Variants of a minibinder against a CdiI immunity protein

The starting design was a 90-residue minibinder that rested its first and fourth helices, and the loop leading into its second, against a CdiI immunity protein domain-containing protein from Enterobacterales.

Target sequence: MNIKECSEIICKHLIDSCYQDEADDIRKLTYIILSNCTSEDEKTISINDLLSRCHPKWLGDYYIKDVTYKYWTDLITKFRYLLEKCAAK

Starting design: QSLSVRERIQLIREAILKRLKDKGIIKPGEESVIKVLRKQIVKLSEESRKFFESQRQLLIDIYENNKLSQDEKELAETSIEILDALLKGQ

Binder helix 1 ran along target residues T68 to T77, and helix 4 covered target H55, P56 and K57. The binder loop and the start of helix 2 met target S17, Y19 and D61 to Y63. Every structure here, like every gain, loss or tie, was computed rather than measured. Each variant was compared with its parent, the best design up to that point.

1. R13V was computed to be strongly unfavorable. In helix 1, R13 had formed a salt bridge with target D61, hydrogen bonded to the target G60 backbone, and both bonded to and lain against target Y69. Valine is too short and nonpolar to do this, which may explain why no reliable binding mode emerged.

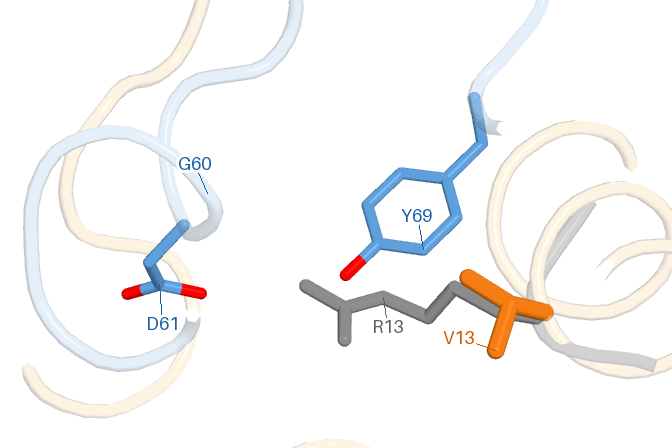
R13V overlaid on the parent's pose, with the old side chain gray, the new one orange, and target G60, D61 and Y69 blue. Each close-up shows one of several predicted models, with close polar atoms joined by dashes; only those that persist from model to model count as bonds in the text.

2. L75P scored far below the parent. The leucine had rested on target P56, Y69 and T73, whereas the variant could not be placed with confidence. Proline lacks a backbone amide hydrogen and probably distorted helix 4.

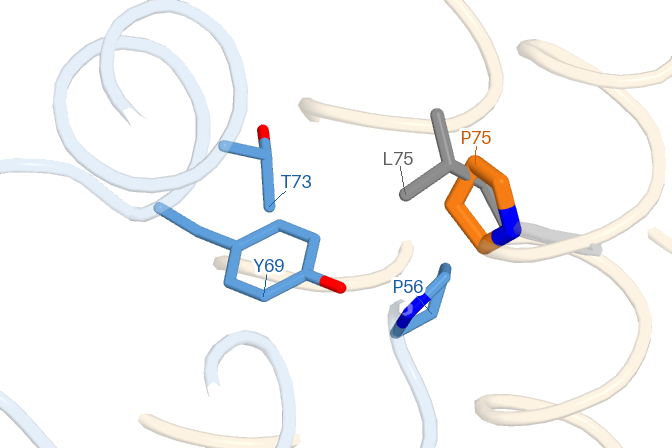
L75P on the parent's pose, with target P56, Y69 and T73.

3. With Q10R, predicted binding was much weaker. From helix 1, Q10 had hydrogen bonded to target T73 and D74 while lying against Y69 and K70. The variant had no dependable pose, suggesting that the longer arginine did not fit, despite the acid nearby.

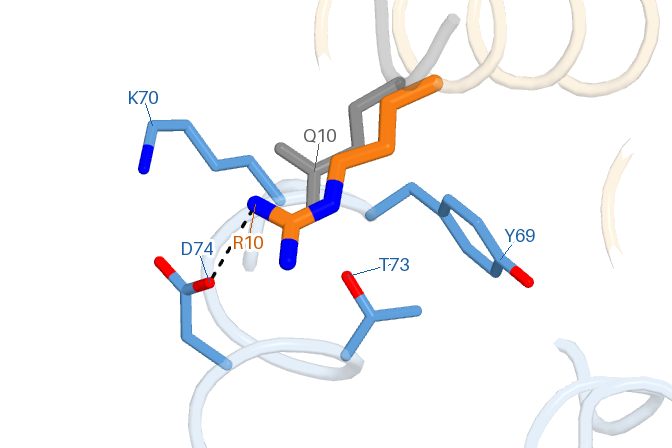
Q10R beside target Y69, K70, T73 and D74.

4. R6V was predicted to be very harmful. This helix 1 arginine had paired with target D74 and hydrogen bonded to target T77 and the T73 backbone. Valine made no lasting contact. Binder E74 also traded its salt bridge with target R80 for a hydrogen bond to target H55.

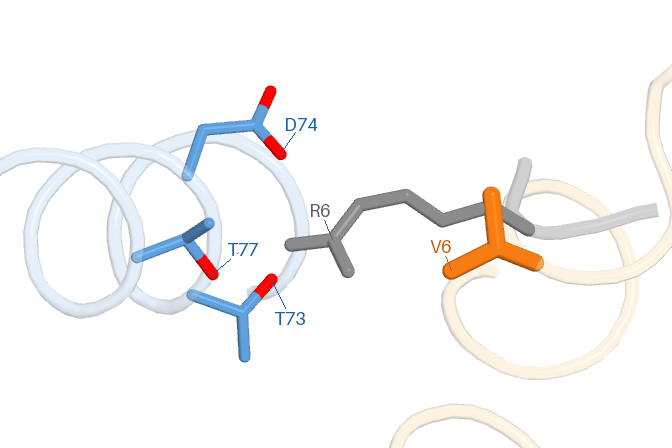
R6V with target T73, D74 and T77.

5. I34K, early in helix 2, scored far below the parent. I34 had held target D61 through packing and a backbone hydrogen bond. Although lysine could in principle pair with that acid, the complex became uncertain, perhaps because isoleucine had helped position the backbone.

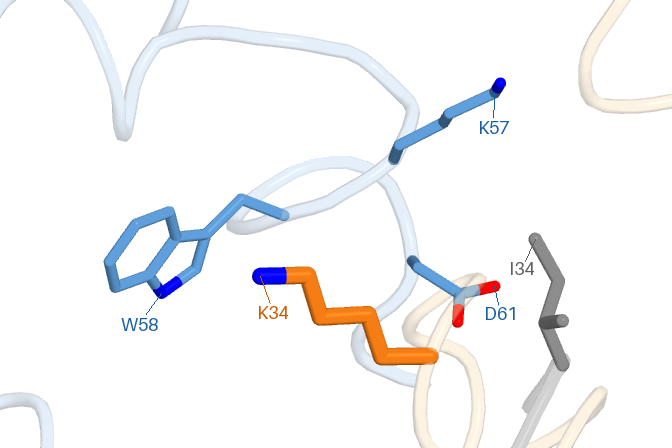
I34K on the parent's pose, near target K57, W58 and D61.

6. I82Y was computed to be highly unfavorable. In helix 4, I82 had only grazed target D61, while tyrosine pressed against it and added a hydrogen bond. However, binder R13 lost its salt bridge to that residue, and binder R6 and Q10 also lost contacts. The ring may have displaced interactions worth more than its own.

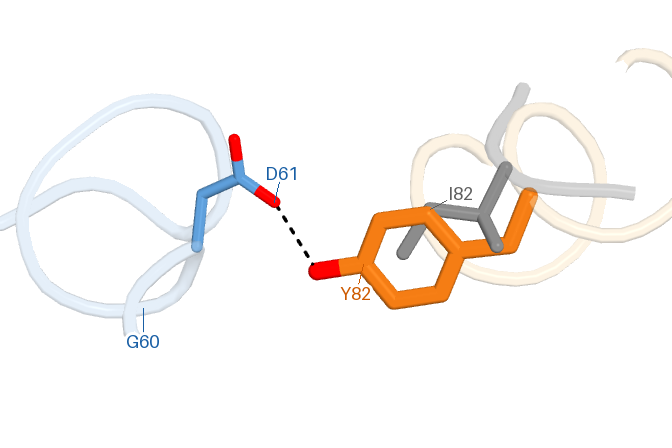
I82Y next to target G60 and D61.

7. R6H made predicted binding much weaker. Histidine merely brushed target D74, replacing neither arginine's salt bridge there nor its hydrogen bonds to target T73 and T77. Together with R6V, this suggested that the position needed both length and positive charge.

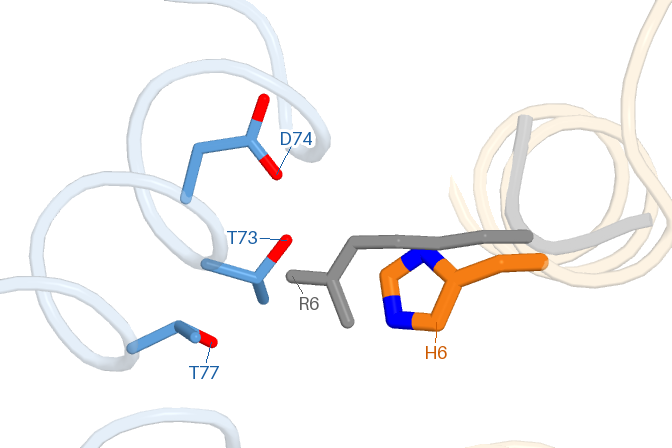
R6H with target T73, D74 and T77.

8. E74K was predicted to be severely harmful. The helix 4 glutamate had leaned on target H55 and P56 and paired with target R80. No trustworthy pose was found with lysine, whose positive charge was plausibly repelled by this basic patch.

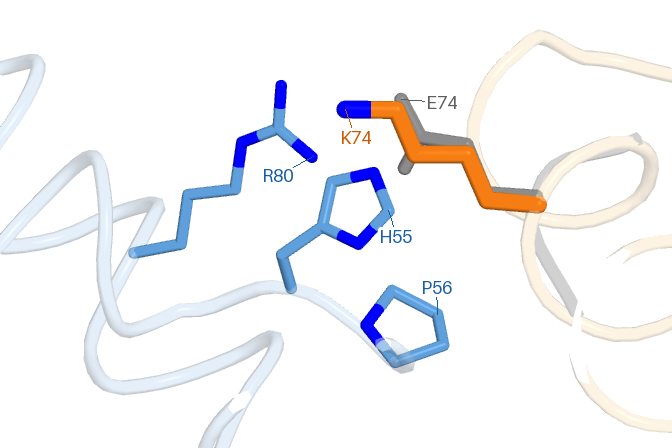
E74K on the parent's pose, with target H55, P56 and R80.

9. G29I scored far below the parent. The backbone of this loop glycine had hydrogen bonded to target Y19 and the S17 backbone. The variant's placement was unresolved, and a branched side chain may have prevented the necessary turn or close approach.

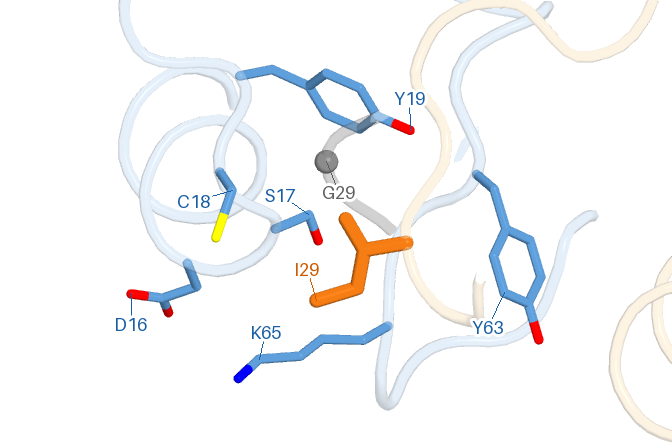
G29I on the parent's pose, among target residues including S17, Y19 and Y63.

10. S32N was computed to be very unfavorable. In the binder loop, S32 had hydrogen bonded to target D61 and nestled against D61 and Y62. Asparagine is also polar but gave no convincing complex, so its extra size was a likely problem.

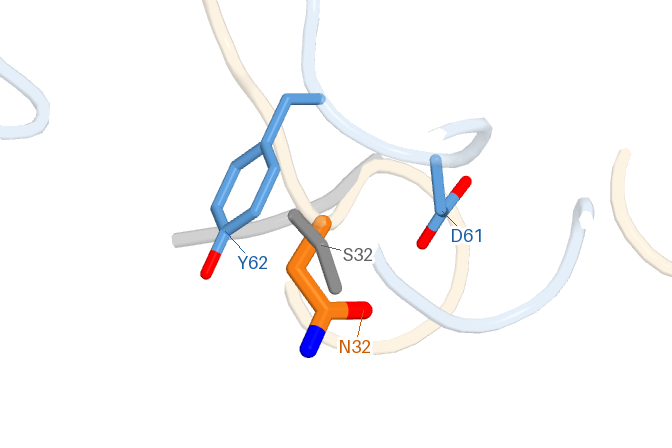
S32N on the parent's pose, with target D61 and Y62.

11. For S32L, predicted binding was also far weaker. Leucine removed the hydroxyl that had bonded to target D61 and added bulk. Either change could have accounted for the lack of a reliable pose.

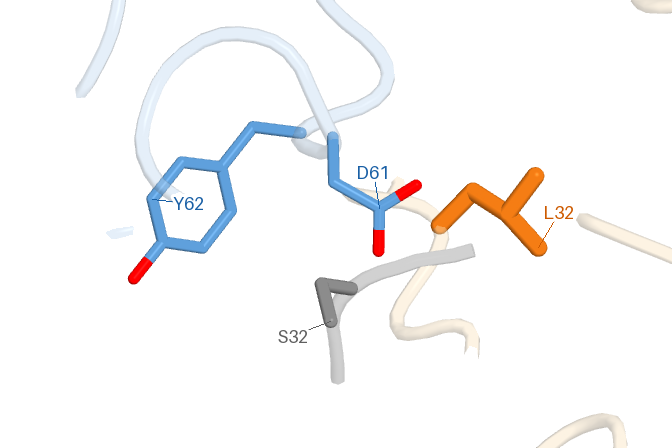
S32L on the parent's pose, beside target D61 and Y62.

12. L75M scored far above the parent and was carried forward. Methionine in helix 4 touched target P56, Y69 and T73, just as leucine had. Elsewhere, binder P28 reached target K65, and binder D71 and E74 gained hydrogen bonds to target T77 and H55, respectively. Binder R13 lost its hydrogen bond to target Y69, and binder E74 its salt bridge to target R80. The flexible, unbranched chain may have fitted the patch better, though the contacts alone did not explain so large a gain.

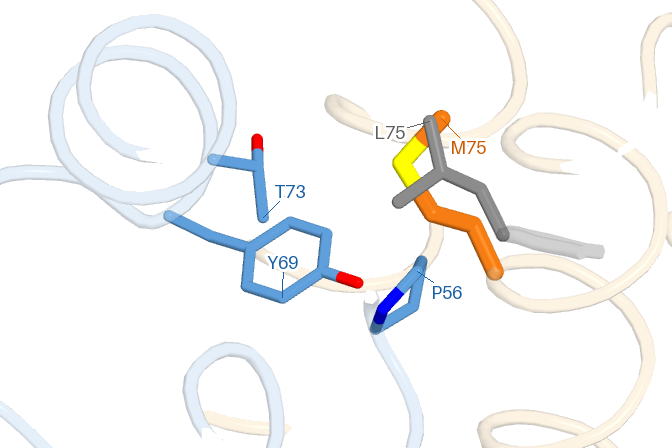
L75M against target P56, Y69 and T73.

13. E74D, made on the L75M parent, was predicted to be harmless but no help, and was not kept. Aspartate preserved the hydrogen bond to target H55 and the packing with H55 and P56, but no longer reached target K57. Set beside E74K, this suggested that charge mattered more than length.

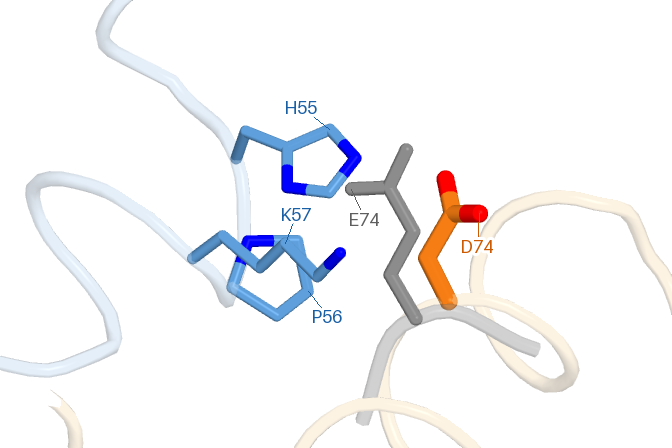
E74D with target H55, P56 and K57.

14. E14M was computed to be strongly unfavorable. The helix 1 glutamate had lain against target T68 and hydrogen bonded to the backbone of target Y69, probably capping the start of that helix. Methionine offers no comparable acceptor, and the variant could not be confidently positioned.

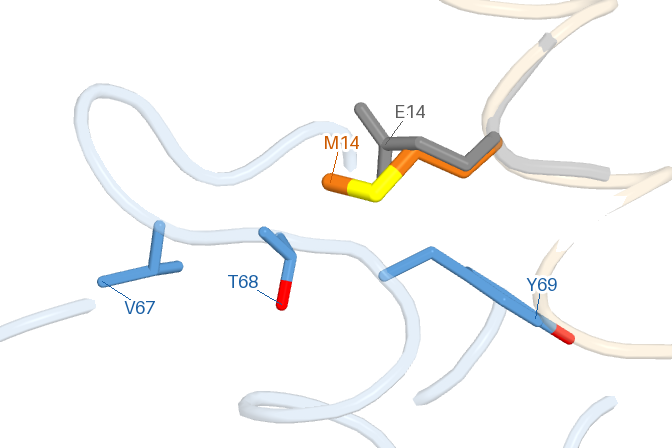
E14M on the parent's pose, with target V67, T68 and Y69.

15. E31G was predicted to be helpful and joined L75M in the parent. The loop glutamate had only skimmed target Y19, and glycine made similarly faint contact with target Y19, D61 and Y62. The backbone hydrogen bond to target Y19 moved from binder E30 to G29, while binder D71 and E74 lost their recently gained hydrogen bonds. Glycine's flexibility may have let the loop settle more comfortably.

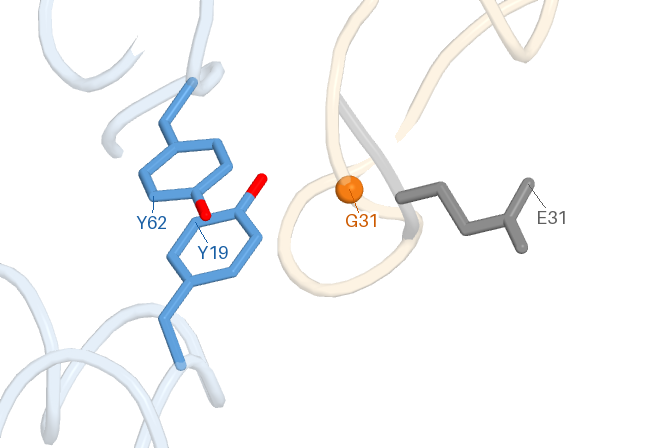
E31G near target Y19 and Y62.

16. K21V scored about level with the parent, so K21 stayed. Both side chains touched target Y63 from helix 1, suggesting that this contact did not depend on charge. Binder R13 regained a hydrogen bond to the target G60 backbone without evident benefit.

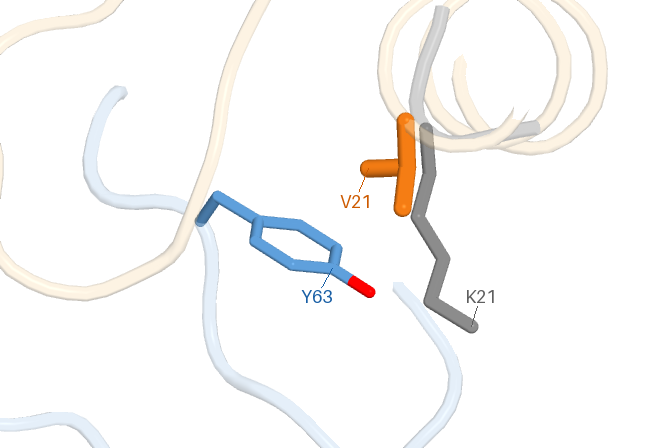
K21V beside target Y63.

17. E81D left predicted binding essentially unchanged and was not retained. The shorter acid in helix 4 gave up the salt bridge with target K57 and found no steady replacement. That ion pair apparently contributed little.

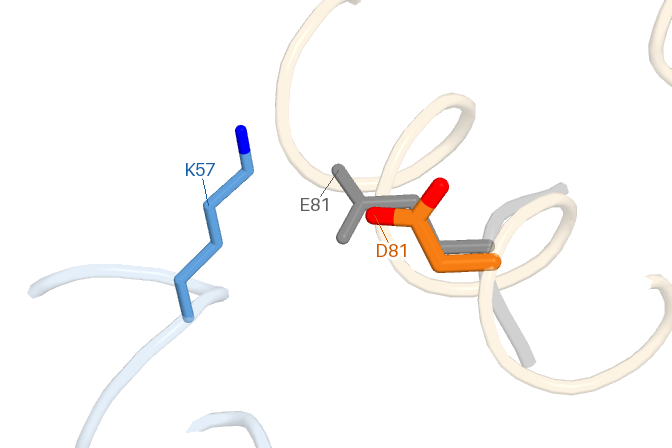
E81D with target K57.

18. S32W was predicted to be very harmful. Serine had still been tucked against target D61 and hydrogen bonded to it, whereas tryptophan yielded no credible pose. As with asparagine and leucine, crowding was a likely cause.

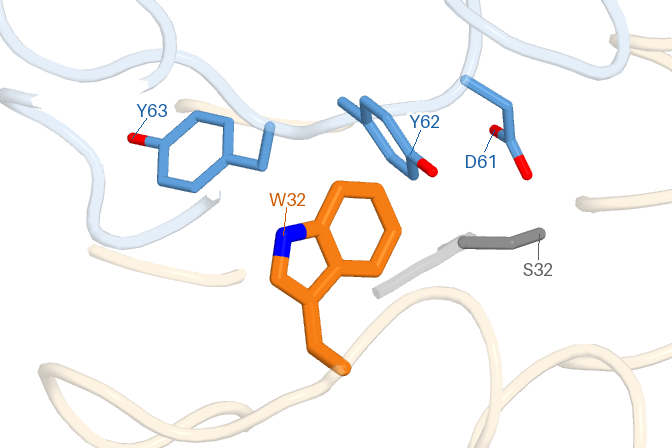
S32W on the parent's pose, with target D61, Y62 and Y63.

The best design carried L75M and E31G. It scored far above the start, and its interface was predicted with confidence.

Final design: QSLSVRERIQLIREAILKRLKDKGIIKPGEGSVIKVLRKQIVKLSEESRKFFESQRQLLIDIYENNKLSQDEKEMAETSIEILDALLKGQ

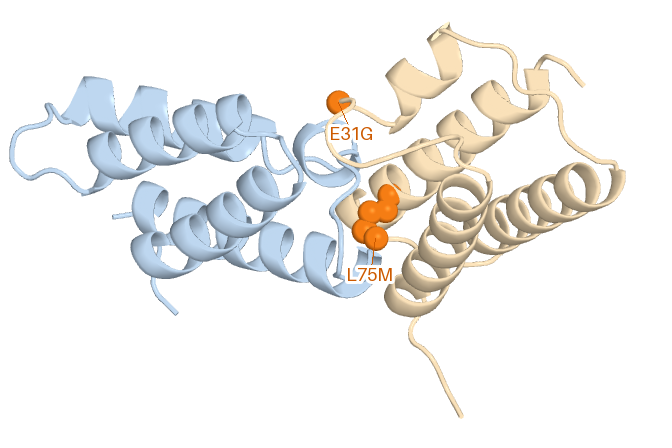
The final complex, with the target pale blue, the binder pale orange, and the changes L75M and E31G as orange spheres.

Overall, the predictions favored a binder whose first helix matched the target's polar groups closely. That meant long, positive R6 and R13 for target D74 and D61, the Q10 amide for target T73 and D74, and the E14 acid for the target Y69 backbone. In helix 4, they favored methionine at position 75 against target P56 and Y69, and an acid of either length at 74. In and just after the binder loop, they favored glycines at 29 and 31, a small serine at 32 and isoleucine at 34, with the backbone close to target S17, Y19 and D61. Binder positions 21 and 81 tolerated the shorter residues tried.

The changes to avoid, by these predictions, were shortening either arginine, replacing Q10 with arginine or E14 with methionine, putting proline at binder position 75 or lysine at 34 or 74, and adding bulk at 29, 32 or 82.